# A minibinder along the strand edges of an ABM domain

A phenylalanine sits in a short break between the last stretches of strand in the target, a bacterial ABM domain-containing protein. The starting minibinder gathered several side chains around that ring and paired with the backbone on either side. Every structure here was computed, and each change in binding reflects how a structure prediction model rated that variant's interface, with nothing measured.

Target sequence: MIVAAFKYKVNPEFQEEFEGLYSYARKHVSMIEGYDGHEVYNGENGHNMLVVYFKDKDSFLIWDEHPEHKKYKERGKTEIFESYDVSVGEVFERHTK

Starting binder: GRFRLVDFYLGFNKKKKRYIVLLYFERENPDGTPSYYIIIVEGPDKEVTREYAREVFESVLNR

Co-folded model of the target and the binder:
Amino acid sequence: MIVAAFKYKVNPEFQEEFEGLYSYARKHVSMIEGYDGHEVYNGENGHNMLVVYFKDKDSFLIWDEHPEHKKYKERGKTEIFESYDVSVGEVFERHTK
Amino acid sequence: GRFRLVDFYLGFNKKKKRYIVLLYFERENPDGTPSYYIIIVEGPDKEVTREYAREVFESVLNR
């Protein structure tokens, strides 16, 4: 299982645009074969995280190279995000209480 | 192997009403190159989840 962890802080003046972009991206990622869900987490100081699960690395790469995802990445880098950081890795262990 | 904590994230999922801690680990392969691992810890309460994540973190360091 692969997790793509996108940590971001939205530039306050682009909050409405971000919400539209997220809605658009969410719709398309759910159609990727091997997509296994996503969750959004809210951290301190407006640092949020979008966590997307994929069955394997090939499934993640389909999304990473997807034309609609490329549009999303360009919009985010140029105007929407105050800061962002992407981590991609294999889920080694999962602990739940 | 040698595990090193690179970063962590604590957050709250408003829809599920649950907390997460993501632990980012680096492990050195036999050939000296790094491999990256993510450990996911979820729970219903901020302090419970943070404490559980600490226990998991310490466990990994002792392997």

The binder's third strand ran along target residues E90 to K97, passing the phenylalanine, F92. Its first strand paired with target N42 and laid side chains over target Y41 and M49. Each design was made from, and compared with, the template, meaning the best design so far.

## The third strand and the patch around target M49

Binder mutation I40A left predicted affinity about the same. The isoleucine, on the third strand, had rested against target Y53, V91 and R94. Alanine gave those up and touched target F92, while keeping the backbone hydrogen bonds to target E93 and H95. A large hydrophobic side chain therefore seemed dispensable here. The starting binder remained the template.

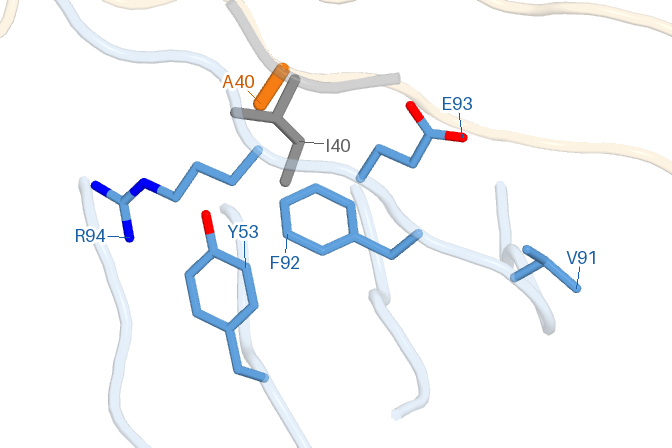
Binder mutation I40A near target Y53, V91, F92 and R94, with the old side chain gray, the new one orange and target residues blue. In every panel, a dashed line is a polar contact in that particular model; only those that persist from model to model count as bonds in the text.

Y9W/R63H came out behind in the prediction and was dropped. On the first strand, binder Y9 had hydrogen-bonded to the backbone of target Y41, G43, H47 and M49. Tryptophan covered much the same patch without those bonds. At the binder's C terminus, histidine lost the arginine's salt bridge to target E93. Either mutation could have been responsible.

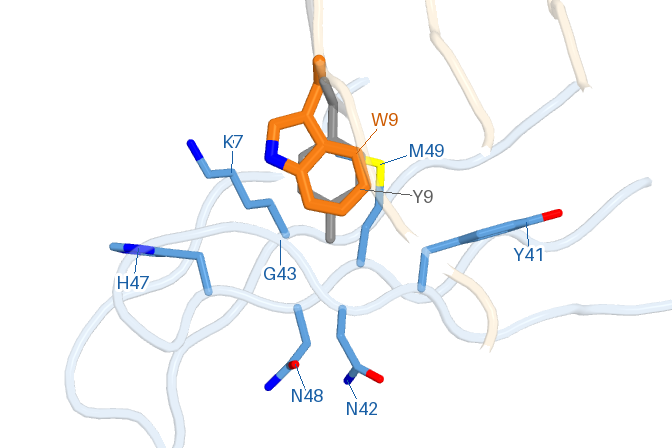
Binder mutation Y9W among target K7, Y41, G43 and M49.

I40D/E42K was a poorer predicted binder than the template. Binder D40 hydrogen-bonded to target Y53 and formed a salt bridge with target R94. Farther along the strand, however, binder E42 had made its own bridge to R94 and a hydrogen bond to target Y41. Lysine exchanged these for a bridge to target E39 and put positive charge near R94. That repulsion, or the fit of the short aspartate, may have outweighed the gains.

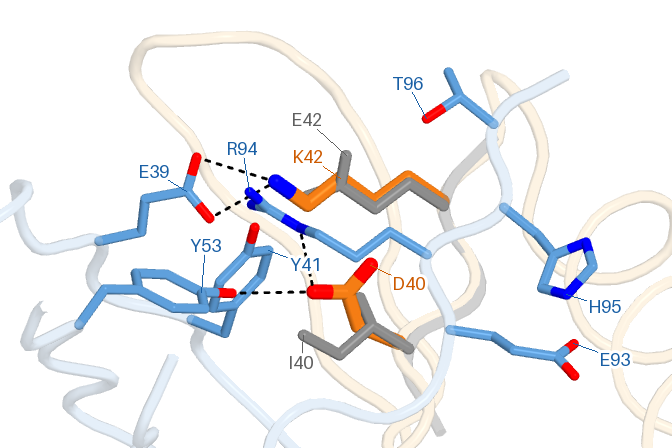
Binder mutations I40D/E42K with target E39, Y41, Y53 and R94.

With Y9W/Y37W, predicted affinity decreased. Binder W9 again lacked the tyrosine's hydrogen bonds to the target backbone. On the third strand, binder W37 kept the contact with target F92 and added target E90. Suspicion fell on Y9W, now shared by two unfavorable designs, although it was never tested alone.

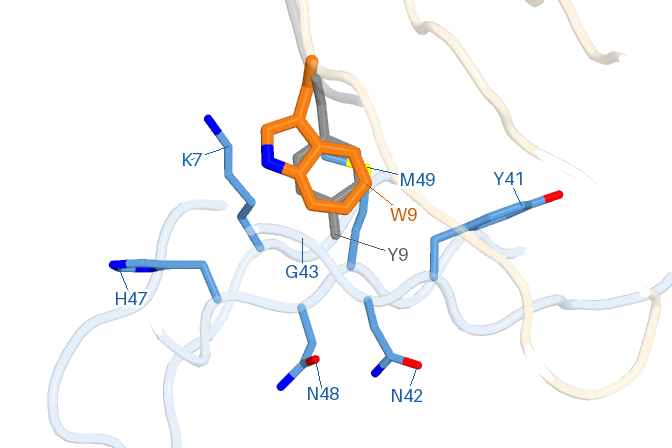
Binder mutation Y9W beside target K7, Y41, N48 and M49.

## Around target F92 and E39

Y37H came out level in the prediction and was not kept. Histidine lay against target F92 as tyrosine had, so the smaller ring apparently served equally well. A salt bridge also appeared between binder D7 and target K7, without evident benefit.

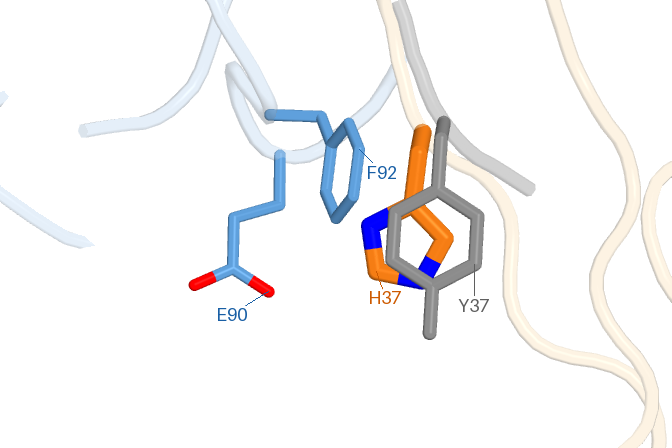
Binder mutation Y37H next to target E90 and F92.

The K16R design was about as likely to bind as the template, by the model. In the loop after the binder's first strand, arginine preserved the lysine's salt bridge to target E39, as one would expect from exchanging long, positive side chains. The template kept its lysine.

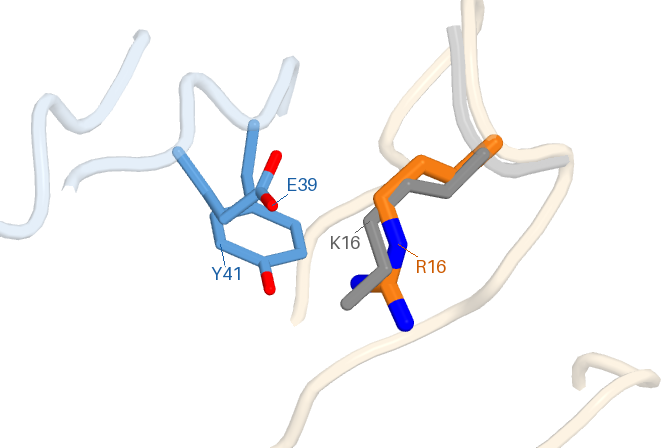
Binder mutation K16R with target E39 and Y41.

## The face of the binder's sheet

G11L/E42L was expected to hurt binding. Binder G11, on the first strand, had only grazed target Y41, N42 and G43. Leucine pressed against these and target M49, while nearby binder Y9 lost its hydrogen bonds to the backbone of Y41 and G43, suggesting crowding. Binder L42 also gave up the glutamate's polar contacts with target Y41 and R94, so the cost could not be assigned to one position.

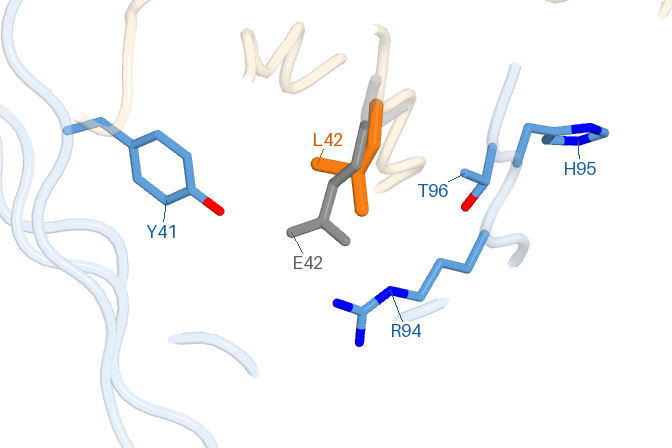
Binder mutation E42L near target Y41, R94 and T96.

F3Y/Y9G made little difference to predicted affinity, and the template stayed. Binder loop position 3 still touched target F92, but glycine at position 9 removed nearly all the tyrosine's interactions. New contacts may have compensated: binder D7 and the backbone of binder F8 engaged target K7, and binder Y36 paired with the backbone of target E90. Since Y9 could be removed here, lost hydrogen bonds alone seemed an incomplete explanation for the tryptophan designs, where bulk may also have mattered.

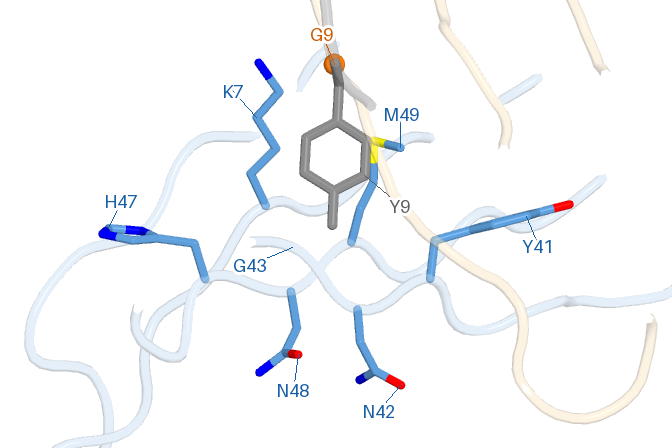
Binder mutation Y9G over target K7, Y41, G43 and M49.

G11V/I38K was far less likely to bind, by the model, which could no longer place the binder reliably. In the template, binder I38 lay against target V3 and G89 within the paired third strand. Lysine would bring a charge into that nonpolar spot, and valine would add a branched side chain where binder G11 approached the target. Both were plausible causes, but there were no dependable new contacts to inspect.

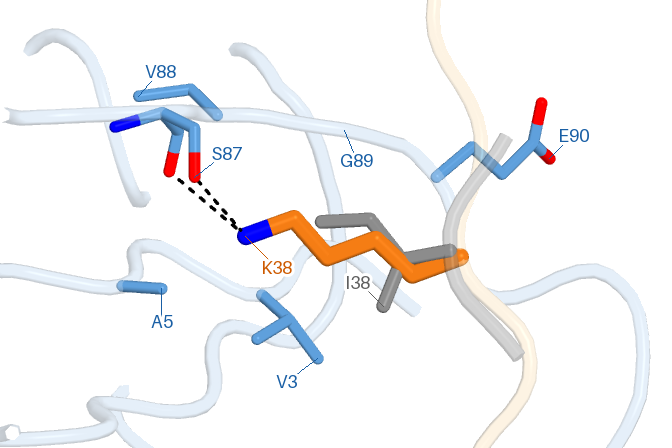
Binder mutation I38K with target V3, A5 and G89.

I20V/E42K was expected neither to help nor to hurt, and was not carried forward. On the second strand, binder V20 kept the isoleucine's contact with target Y41. Binder K42 again switched its salt bridge from target R94 to target E39, this time without sitting close to R94. Lysine was thus tolerable in this setting, suggesting that the trouble with I40D/E42K lay in the aspartate or the combination.

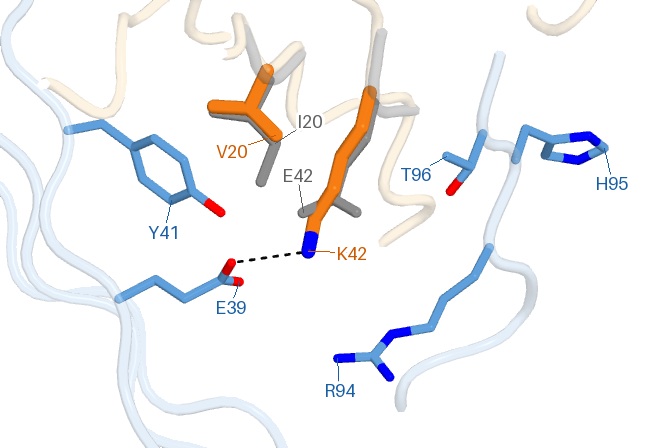
Binder mutations I20V/E42K near target E39, Y41 and R94.

## The strand edges at target E90 and Y41

Y37N came out ahead in the prediction. Binder N37 still touched target F92 and added a hydrogen bond to the backbone of target E90, which tyrosine, tryptophan and histidine had not made. A short amide suits an exposed strand edge, and that bond was the likeliest explanation. Binder D7 also bridged to target K7, but it had done so with Y37H to no advantage. This design became the template.

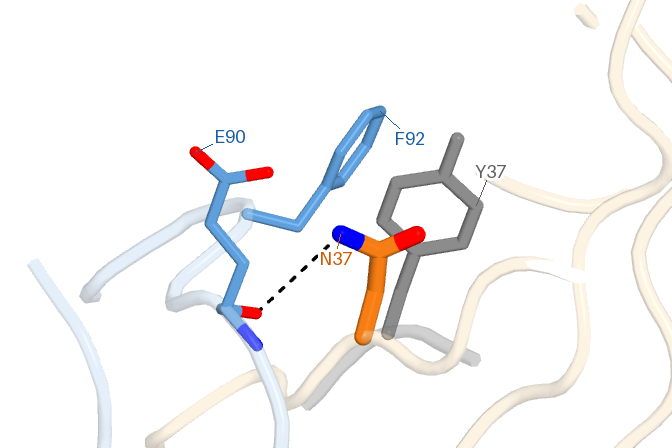
Binder mutation Y37N beside target E90 and F92.

On the new template, N13L/R18Q left predicted affinity essentially unchanged. Binder N13, on the first strand, had hydrogen-bonded to target E39 and touched target Y41; leucine simply leaned on both. On the second strand, glutamine lost the bond from binder R18 to the backbone of target K97. These bonds were perhaps minor, or were offset by a new salt bridge from binder K15 to target E39. Neither mutation was kept.

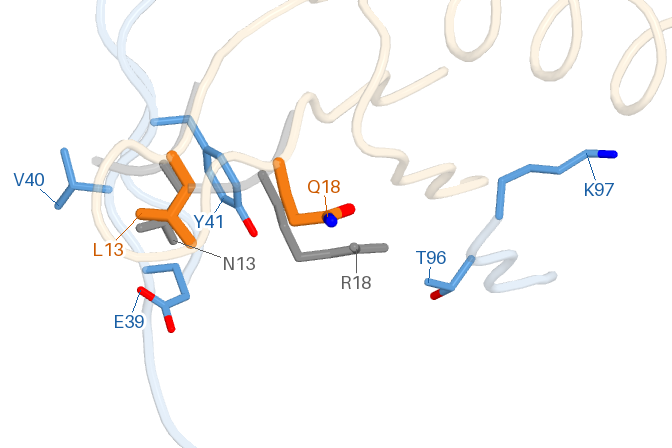
Binder mutations N13L/R18Q with target E39, Y41 and K97.

N13I/I40M was a much poorer predicted binder, with no trustworthy arrangement of the complex. Isoleucine could not reproduce the hydrogen bond from binder N13 to target E39, and methionine replaced a strand-favoring residue beside target Y53 and R94. Yet leucine at binder position 13 and alanine at 40 had been tolerated, so the contacts did not explain so large a fall.

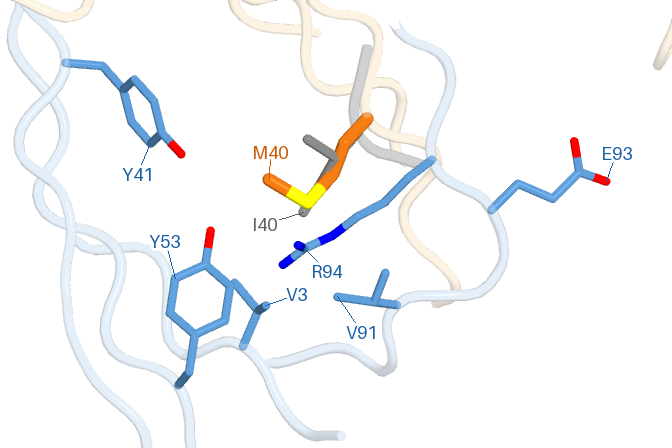
Binder mutation I40M among target V3, Y53, V91 and R94.

N13Q/R18M finished even with the template in the prediction and was set aside. Binder Q13 retained the amide's hydrogen bond to target E39 and its contact with target Y41. Binder M18 lost the bond to target K97 and merely brushed target T96, another sign that the arginine contributed little.

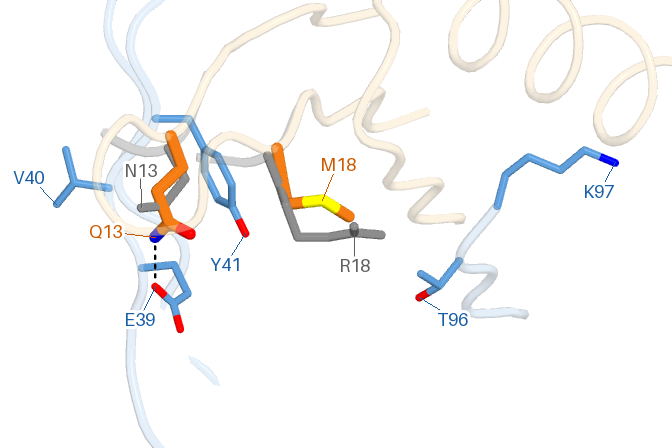
Binder mutations N13Q/R18M near target E39, Y41, T96 and K97.

With G11T, predicted affinity decreased sharply. Threonine pressed on target Y41, and binder Y9 lost its contact with target G43 and its hydrogen bonds to the backbone of target Y41 and G43, just as in the leucine design. This time binder position 11 was isolated. Because Y9 had proved removable, its disturbance was probably a symptom: a side chain here may prevent the first strand from settling close to the target.

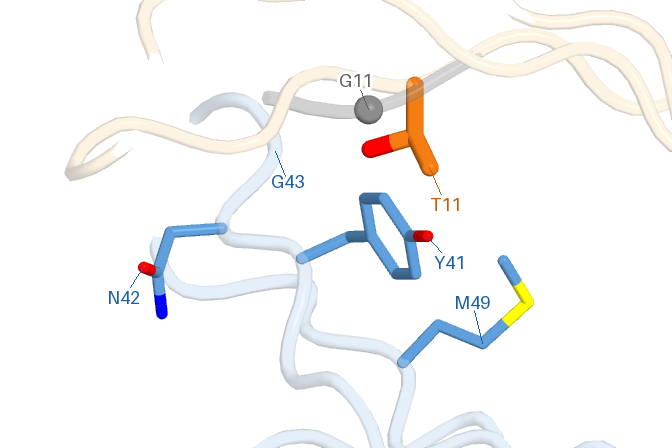
Binder mutation G11T against target Y41, N42, G43 and M49.

## Along the target's C-terminal strands

K16S/R63E was less likely to bind, by the model. Serine in the binder's loop gave up the salt bridge to target E39, while glutamate at the binder's end replaced an attraction to target E93 with a nearby like charge. The bridge from binder D7 to target K7 also disappeared. Poorer charge matching was a reasonable explanation, though each mutation's share was unknown.

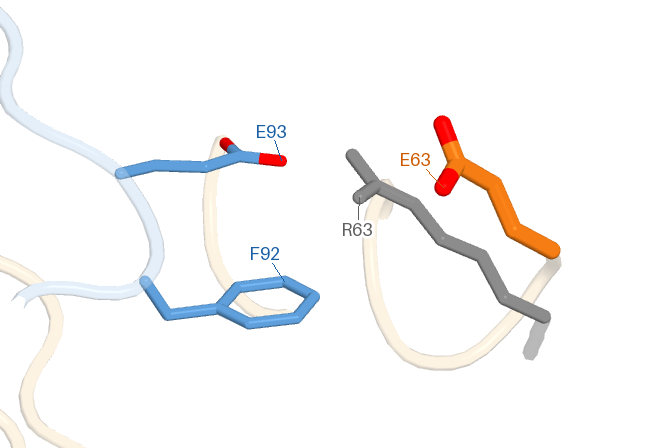
Binder mutation R63E near target F92 and E93.

Y24N was a comparable predicted binder and was not adopted. On the second strand, binder Y24 had rested on target S87 and hydrogen-bonded to the backbone of target V88. Asparagine bonded to S87 instead. Binder F3 and N37 slipped off target F92, while binder L22 and V41 gained contacts with target M49 and H95, respectively, in what looked like an even exchange.

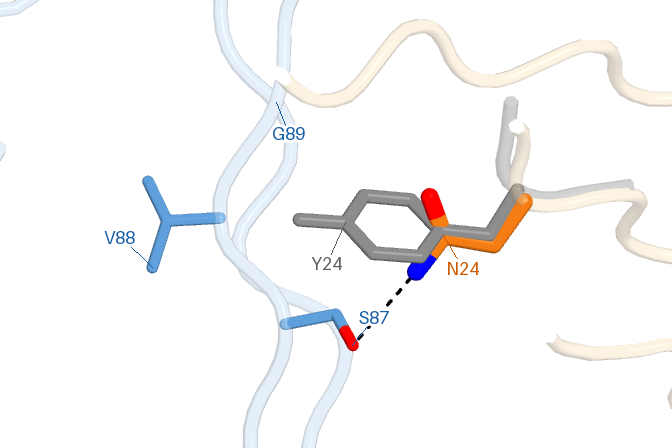
Binder mutation Y24N with target S87, V88 and G89.

V41Y had no appreciable effect on predicted affinity, leaving the template as it was. This third-strand valine had scarcely reached target H95. Tyrosine made fuller contact, but Y52 on the binder's helix lost both its packing and its hydrogen bond with that histidine. One ring seemed simply to have taken over from another.

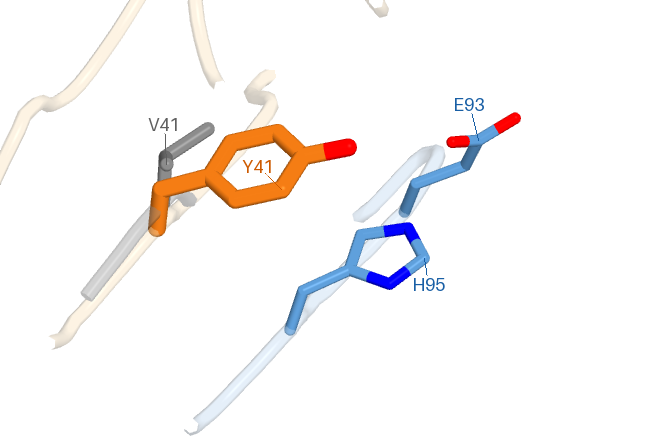
Binder mutation V41Y beside target E93 and H95.

With Y36L/I40E, predicted affinity increased, and both mutations entered the template. Binder L36 kept the tyrosine's backbone pairing with target E90 and added packing against target S87 and G89, small residues that leave room for an aliphatic side chain. Binder E40 preserved the isoleucine's contacts with target Y53 and R94 while adding a hydrogen bond to the former and a salt bridge to the latter. Aspartate had made those polar contacts too, but without lying against Y53, so glutamate's extra length may have mattered. The two acids had different companion mutations, however, and neither Y36L nor I40E was tested alone.

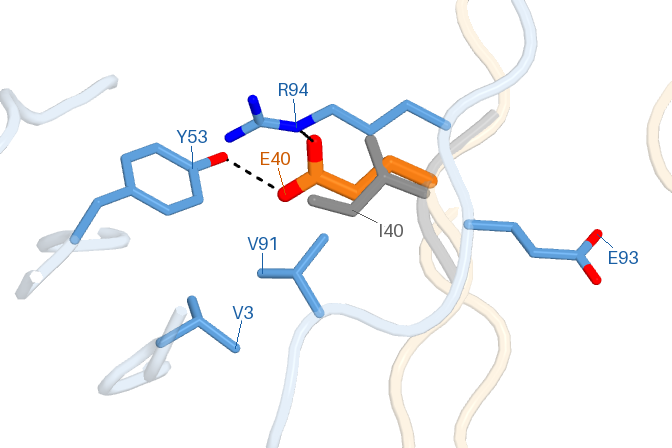
Binder mutation I40E among target V3, Y53, V91 and R94.

## The whole interface

The best design was Y36L/Y37N/I40E, a far better predicted binder than the starting sequence, with a confidently modelled interface.

Final binder: GRFRLVDFYLGFNKKKKRYIVLLYFERENPDGTPSLNIIEVEGPDKEVTREYAREVFESVLNR

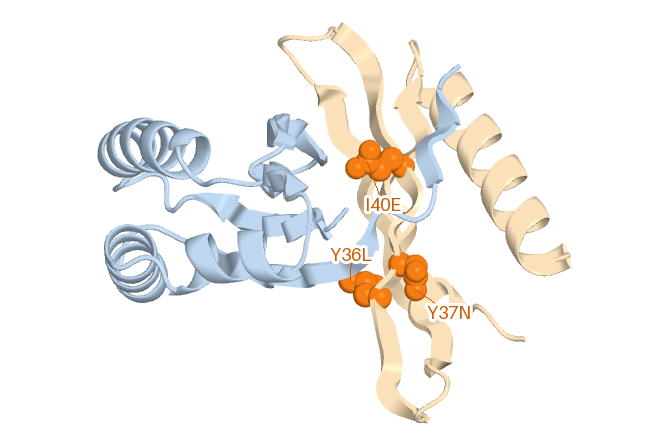
The final complex, with the target pale blue, the binder pale orange and the side chains of Y36L/Y37N/I40E as orange spheres.

The predictions favored a binder whose third strand paired with target E90 to K97 through the backbone of positions 36, 38, 40 and 42. The clearest side-chain gain was asparagine at binder position 37, although its hydrogen bond to target E90 was absent from the final model. Leucine at 36 and glutamate at 40 were favored together, one covering target S87 and G89 and the other meeting target Y53 and R94. Binder position 38 was probably best left hydrophobic against target V3.

On the binder's first strand, the predictions favored glycine at 11: every design with a side chain there fell behind, most severely those with beta-branched threonine or valine. Arginine at binder position 63, opposite target E93, also seemed worth keeping. Tryptophan at 9, lysine at 38 and the combinations I40D/E42K and N13I/I40M were best avoided, on evidence from paired mutations only. Binder positions 18, 20, 24 and 41 tolerated the substitutions tried, and adding bulk for the sake of more contact brought no predicted benefit.